# Nanobody swaps against a Caudoviricetes acetyltransferase

Target acetyltransferase: MINLEEYRDKIEAALAYSGGTHDFDDVARGVMSSKMQVWPTCNSCAITEIICYPKKKVLHVFLAAGDKEELVGMIDSAADWGKSQGCESMTMSGRHGWLKVLGKEAWKPVMTVMERTI

Starting nanobody, numbered sequentially like the target: QVQLQESGGGLVQAGGSLRLSCAASERSPDIEGMGWFRQGPGKEREFAAAINLKTGVTYYADSVKGRFTISRDNDKNTVYLQMNSLKPDDTAVYYCAAFVRIDRGSSGYGDEKEYWGQGTQVTVSS

Backbone model:
């Protein structure tokens, strides 16, 4: 049984780079309702959600925190799970440095999200 | 649409224990998670503990962490809250909640709905 509280510090640290859209309680609510999935390892944690677009179903990596090598292996497991759920691709939003961590052979940039205060 | 029945409340001395139960009706929609909220005298309702019924993942408020344990009966959409080392500040009406996903919109994130029980009183005396 996974106690999500064990990953609070890692999740909160990663949320600082997620545009201020969620706090830890929002992630917990998503995980409790199965809107989001938690992928724990010894020193790492990733949170995913399935997004159903009209033409595409994707497994979106909402956040990832911890050891880079653990996260690379965990992402392969999450991708296999997403395929079993009908997802055709895996996406992520993140800082430019993620390409160095995740390997350019498997990932390519597809769009840029820009923000303006209104 | 979801009927929740709480039980196990009562009066207990500080340092004591209680075990709350909450059962969802058998005809309930596919419930993703269940949990407990509480409302003390003159306070707003606050989160206490929750569990995902499909994965077993748990989450606790800081005020109850280490003292309360949420668990499930996978066969019947039932959750239990074991409350140990009770303090007078734990005095509250405890409400069971169920979280049901509603796949109604065109959004990529889906919607969810919360259902609530009637509440059970827990009173912790000095």
């Amino acid at each position: 049984m996974i106690n999500l509280e064990e990953y609070r510090d890692k999740i909160e640290a990663a949320l600082a780079y997620s545009g201020g859209t969620h706090d830890f309680d929002d992630v917990a609510r998503g995980v409790m309702s199965s809107k989001m999935q938690v992928w724990p390892t010894c020193n790492s944690c990733a949170i995913t959600e399935i997004i159903c677009y009209p033409k595409k179903k994707v497994l979106h990596v909402f956040l990832a925190a911890g050891d880079k090598e653990e996260l690379v292996g965990m992402i392969d497991s999450a991708a296999d799970w997403g395929k079993s759920q009908g997802c055709e691709s895996m996406t992520m939003s993140g800082r430019h440095g993620w390409l160095k961590v995740l390997g350019k052979e498997a990932w390519k940039p597809v769009m840029t999200v820009m923000e303006r205060t209104i | 649409q979801v009927q929740l029945q709480e039980s196990g409340g009562g009066l207990v001395q500080a340092g004591g224990s209680l075990r709350l139960s909450c059962a969802a009706s058998e005809r309930s929609p596919d419930i993703e998670g269940m949990g407990w909220f509480r409302q003390g005298p003159g306070k707003e309702r606050e989160f206490a503990a929750a569990i995902n019924l499909k994965t077993g993942v748990t989450y606790y408020a800081d005020s109850v962490k280490g003292r309360f344990t949420i668990s499930r009966d996978n066969d019947k959409n039932t959750v239990y809250l074991q409350m140990n080392s009770l303090k007078p500040d734990d005095t509250a009406v405890y409400y069971c909640a169920a979280f049901v996903r509603i796949d109604r919109g065109s959004s990529g994130y889906g919607d969810e709905k919360e259902y609530w029980g009637q509440g059970t009183q827990v009173t912790v005396s000095s």

All structures and effects here come from prediction rather than measurement, and real binding may differ.

## E112L

Problem: With the starting nanobody as the reference, what does E112L in CDR3 do?

Solution: The predicted effect is negative. Glutamate hydrogen-bonds to S33 on a target helix, which leucine's side chain cannot do, and the mutant has no reliable placement. The swap is dropped.

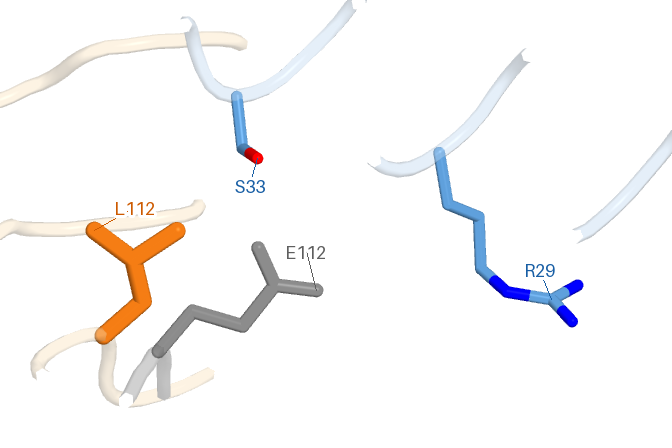
E112L beside target R29 and S33, with the old side chain gray, the new one orange and target residues blue. Only one of the repeated predictions is pictured each time, with dashes for its possible hydrogen bonds; only those that persist from model to model count as bonds in the text.

## E112F

Problem: How does E112F fare at the same position?

Solution: It ranks far better and becomes the reference. The hydrogen bond gives way to contacts with target S33 and K35. Binder framework residues join in, F37 touching target R29 and F47 touching both A28 and R29. Since leucine does not help, the flat ring probably matters more than hydrophobicity alone.

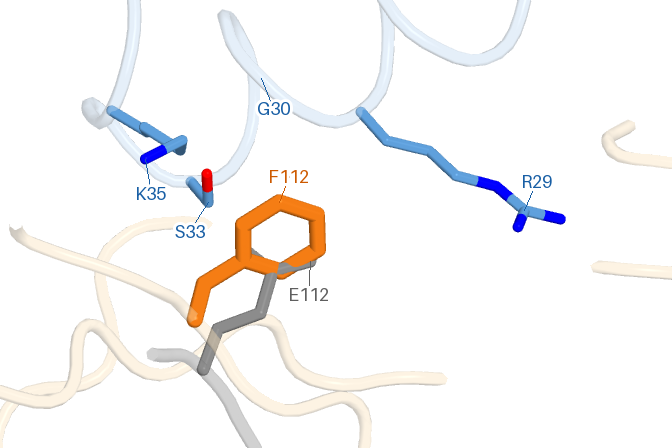
E112F with target R29, G30, S33 and K35.

## G33S, N52K and G108D

Problem: What follows from G33S, N52K and G108D, one in each CDR?

Solution: The combination is computed to be strongly unfavorable and is discarded. In the reference, binder G33 and N52 hydrogen-bond to the target's V31–S34 stretch, while G108 has no lasting contact. The mutant's position is uncertain, and this result cannot single out a swap.

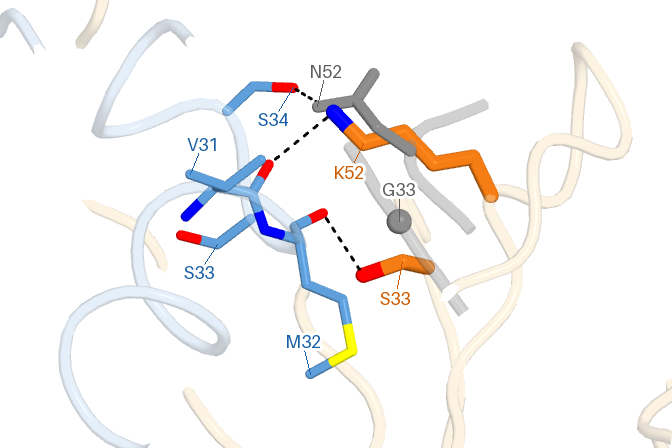
N52K and G33S with target V31, M32, S33 and S34.

## V57P

Problem: What happens with V57P in CDR2?

Solution: It ranks far worse, so valine stays. Valine nestles among the target's hydrophobic I2, V31, M32 and V38, whereas the proline mutant finds no dependable fit. Proline may distort the backbone beside binder T58, which pairs with the target's backbone.

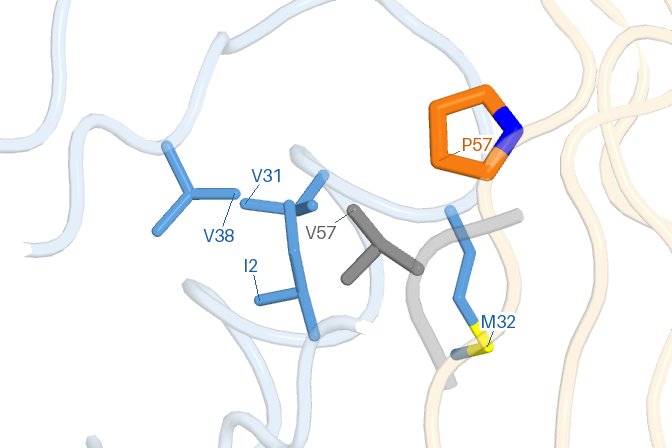
V57P with target I2, V31, M32 and V38.

## G33S

Problem: What does G33S in CDR1 do alone?

Solution: The predicted effect is strongly negative, and glycine stays. Its backbone hydrogen-bonds to that of target M32, a close approach that may leave no room for a side chain. Serine alone removes any clear docking, which could account for the earlier triple mutant.

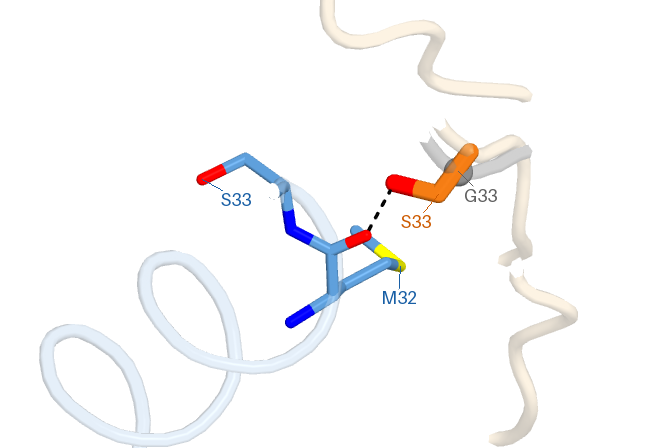
G33S with target M32 and S33.

## T58A

Problem: How does T58A in CDR2 compare with the reference?

Solution: It ranks much worse and is rejected. Threonine pairs its backbone with target I2 and L4 and adds a side-chain hydrogen bond to I2's backbone. The mutant cannot be placed reliably, suggesting that alanine is too small to support this pairing.

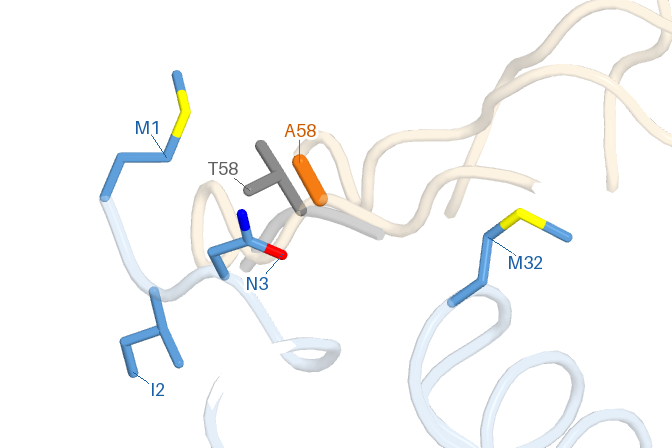
T58A with target M1, I2, N3 and M32.

## D111W

Problem: What is the effect of D111W in CDR3?

Solution: The swap is predicted to diminish binding sharply and is dropped. Aspartate has no persistent target contact, so the contacts do not explain why the mutant loses a defined binding position.

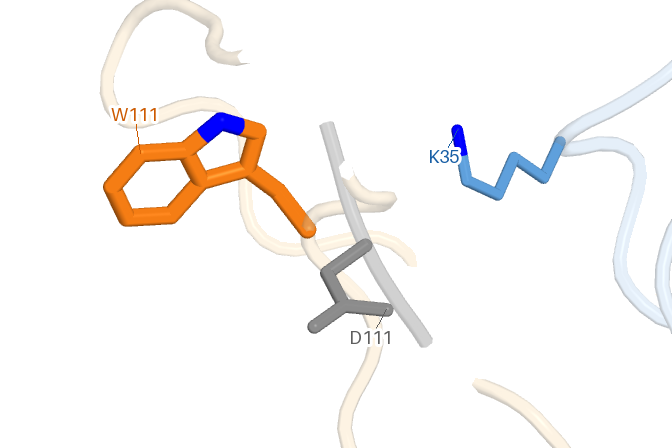
D111W near target K35.

## T58L and Y109R

Problem: How do T58L in CDR2 and Y109R in CDR3 fare together?

Solution: The pair is predicted to boost binding and becomes the reference. Binder L58 gives up threonine's side-chain hydrogen bond but keeps the backbone pairing and touches target M1. Binder R109 retains contact with target I51, loses Y53 and forms a salt bridge with E49 on a target strand.

Elsewhere, binder F99 gains target R29, while binder Y60 stops resting against target N3. Hydrophobic contact and charge pairing may both help, but neither swap is tested alone.

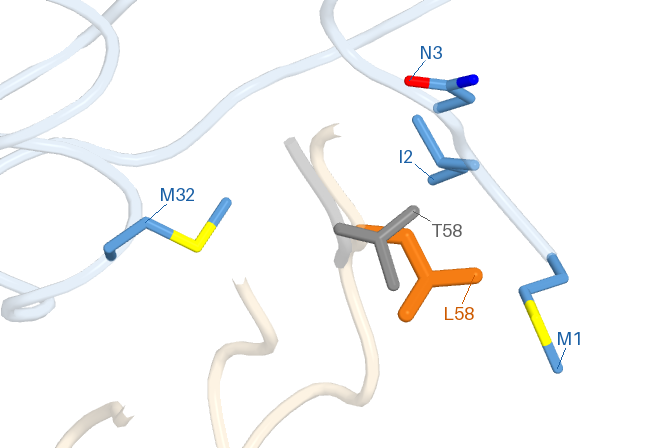
T58L with target M1, I2, N3 and M32.

## L58V, R101G and F112N

Problem: What comes of L58V in CDR2 with R101G and F112N in CDR3?

Solution: This mutant ranks far worse, leaving the reference unchanged. Valine keeps its predecessor's contacts and adds target N3. Glycine loses arginine's hydrogen bond to the target S34 backbone, and asparagine hydrogen-bonds to target S33 but gives up R29 and K35.

Binder Y59 gains target M32, but three other links vanish: binder G33 to target M32, F47 to A28 and F99 to R29. A looser hold on the helix is a plausible cause, though no single swap can be blamed.

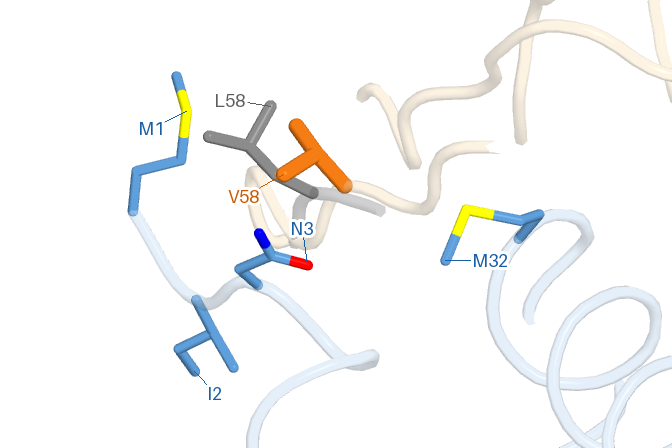
L58V with target M1, I2, N3 and M32.

## F99T

Problem: What does F99T in CDR3 do?

Solution: It is computed to be highly unfavorable, so phenylalanine remains. The ring lies against R29, M32 and S33 on the target helix. Small, polar threonine probably cannot cover that surface, and no convincing complex emerges.

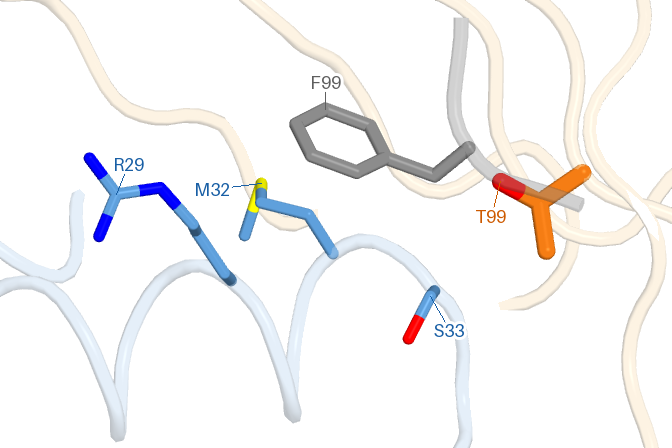
F99T with target R29, M32 and S33.

## E32R, A50N and S107R

Problem: How does a mutant with E32R, A50N and S107R, one per CDR, rank?

Solution: It ranks far worse and is set aside. In the reference, binder E32 touches target S33 and hydrogen-bonds to S34, binder A50 meets target M32, and binder S107 has no consistent partner. The mutant lacks a trustworthy placement. Charge reversal or a polar group beside methionine could be responsible.

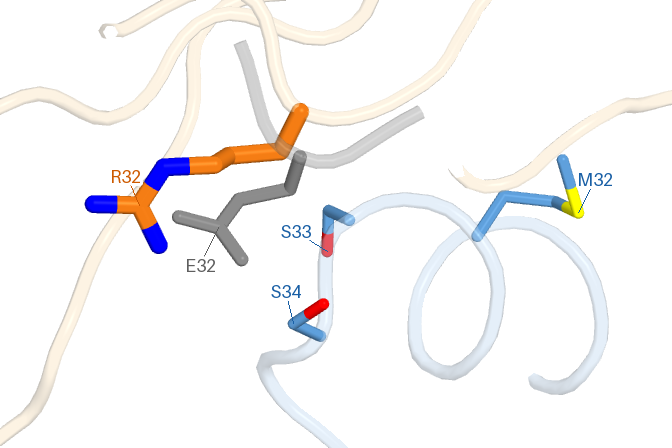
E32R with target M32, S33 and S34.

## G33Y, V57E and Y59W

Problem: What results from G33Y in CDR1 plus V57E and Y59W in CDR2?

Solution: The predicted effect is heavily negative, and none is kept. Tyrosine may crowd the backbone bond to target M32, and glutamate brings charge where valine meets target I2, V31 and V38. Tryptophan replaces a tyrosine that touches target E5 and F24 and hydrogen-bonds to R8. With the docking unresolved, each remains only a possible cause.

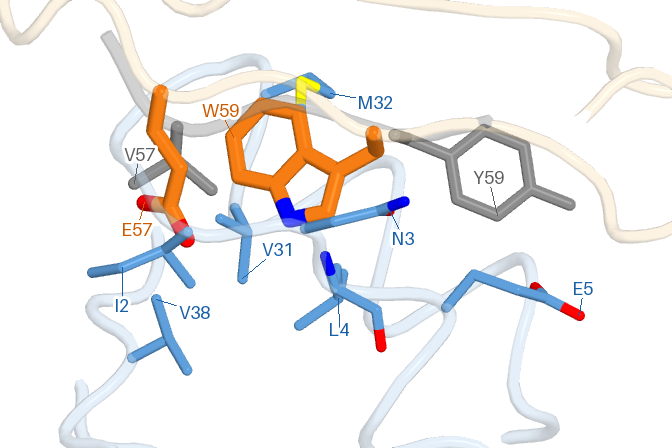
Y59W and V57E, laid onto the reference pose, with target I2, N3, L4, E5, V31, M32 and V38.

## G33I

Problem: How does G33I in CDR1 fare?

Solution: It ranks much worse, and glycine is retained. As with serine, no reliable arrangement appears. Polar and hydrophobic replacements both do badly, suggesting that the backbone bond to target M32 leaves too little space for either.

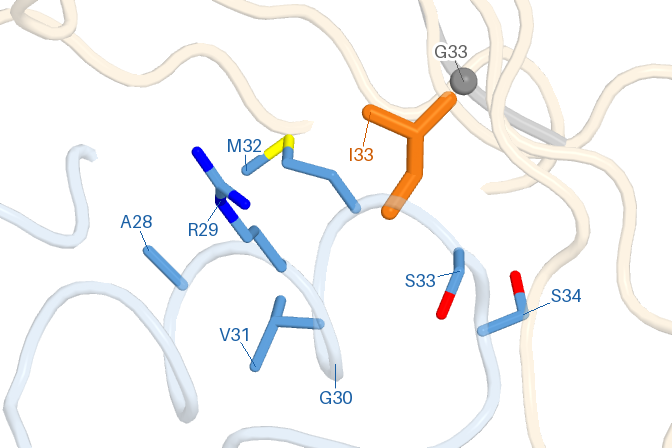
G33I, laid onto the reference pose, with target residues A28 through S34.

## A50M and D111E

Problem: What do A50M in CDR2 and D111E in CDR3 do together?

Solution: They are predicted to diminish binding greatly and are dropped. Methionine still touches target M32, while glutamate loses aspartate's faint contact with target K35. Binder Y59 gains M32, but binder F47, F99 and F112 lose target A28, R29 and K35, respectively. The larger methionine may nudge the helix away, although its effect is not isolated.

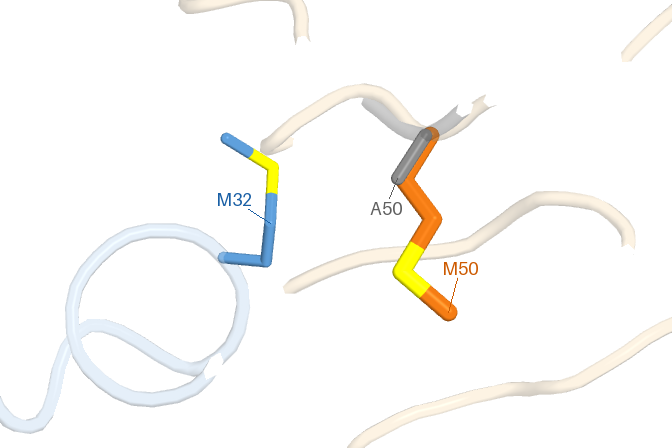
A50M with target M32.

## F99L

Problem: What is the outcome of F99L in CDR3?

Solution: The swap is computed to be very unfavorable, so the reference stands. Leucine preserves hydrophobicity, yet the mutant has no settled position. Together with the threonine result, this suggests that spanning target R29, M32 and S33 takes a broad ring.

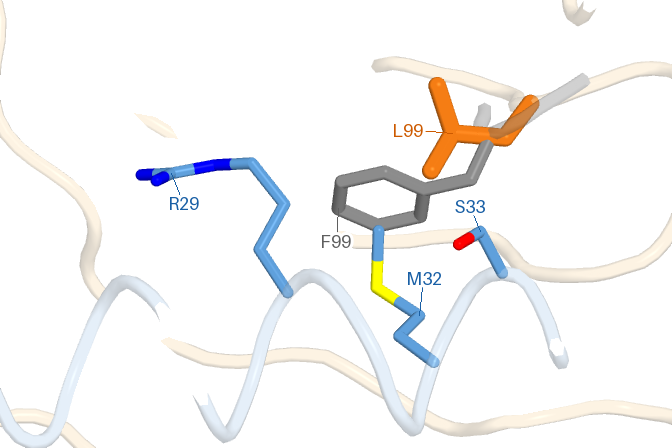
F99L with target R29, M32 and S33.

## N52R

Problem: How does N52R in CDR2 compare?

Solution: It ranks far worse, and asparagine stays. Its compact amide hydrogen-bonds to the target V31 backbone and to S34 while resting against M32. The mutant cannot be docked with confidence. Long, charged arginine, like the earlier lysine, probably cannot reproduce that geometry.

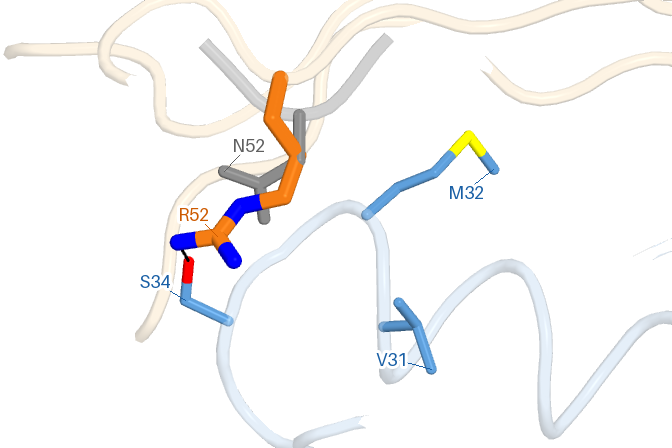
N52R with target V31, M32 and S34.

## V57I, L58I and F112Y

Problem: What happens with V57I and L58I in CDR2 plus F112Y in CDR3?

Solution: The predicted effect is about neutral, and the reference is unchanged. Binder I57 keeps target I2, V31 and V38, and binder I58 adds target N3 to leucine's contacts. Tyrosine holds target R29 and S33 but not K35. These similar side chains seem tolerated together, though small effects could cancel.

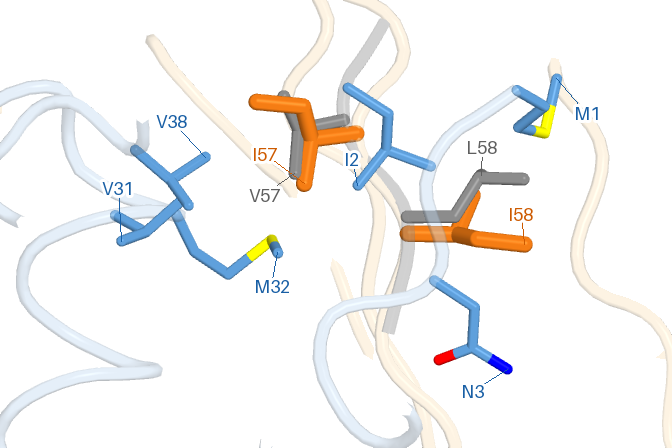
L58I and V57I with target M1, I2, N3, V31, M32 and V38.

## E32D, R104E and F112Y

Problem: How does E32D in CDR1 fare with R104E and F112Y in CDR3?

Solution: The mutant ranks better, and all three swaps are kept. Aspartate preserves the contacts with target S33 and S34, including the hydrogen bond. Glutamate reaches target C52, where arginine has no regular partner. Tyrosine retains target R29, S33 and K35, while binder V57 loses target I2. The new C52 contact may help, but the gain cannot be assigned to one swap.

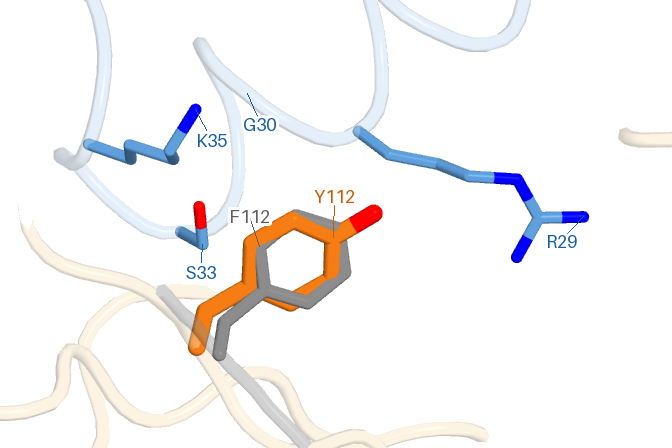
F112Y with target R29, G30, S33 and K35.

## What this target wants from a binder

The best design carries E32D, T58L, R104E, Y109R and E112Y. It ranks far better than the start, with a confidently predicted interface.

Final nanobody: QVQLQESGGGLVQAGGSLRLSCAASERSPDIDGMGWFRQGPGKEREFAAAINLKTGVLYYADSVKGRFTISRDNDKNTVYLQMNSLKPDDTAVYYCAAFVRIDEGSSGRGDYKEYWGQGTQVTVSS

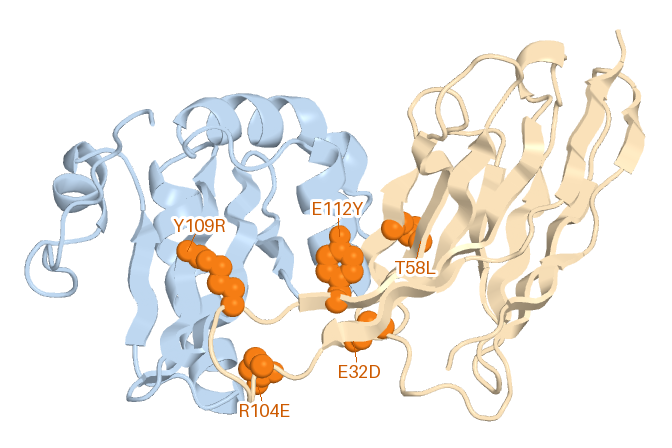
The final complex, with the target pale blue, the binder pale orange and side chains that differ from the start as orange spheres.

Around the target's A28–K35 stretch, the predictions favor aromatic rings at binder positions 99 and 112, with framework F37 and F47 alongside and binder E114 forming a salt bridge to target R29. They also favor compact neighbors on the binder: glycine at 33, asparagine at 52, probably alanine at 50, and an acidic residue at 32 hydrogen-bonding to target S34.

Near the target's N-terminus, the favored designs have a branched hydrophobic residue at binder position 57, leucine or isoleucine at 58 with its backbone pairing intact, and tyrosine at 59. On the target's E49–C52 strand, binder R109 pairs with E49 and binder E104 touches C52, though each is tested only alongside other swaps.

The predictions argue against a side chain at binder position 33, a long basic residue at 52, proline at 57, alanine at 58, tryptophan at 111, and losing the ring at 99 or 112.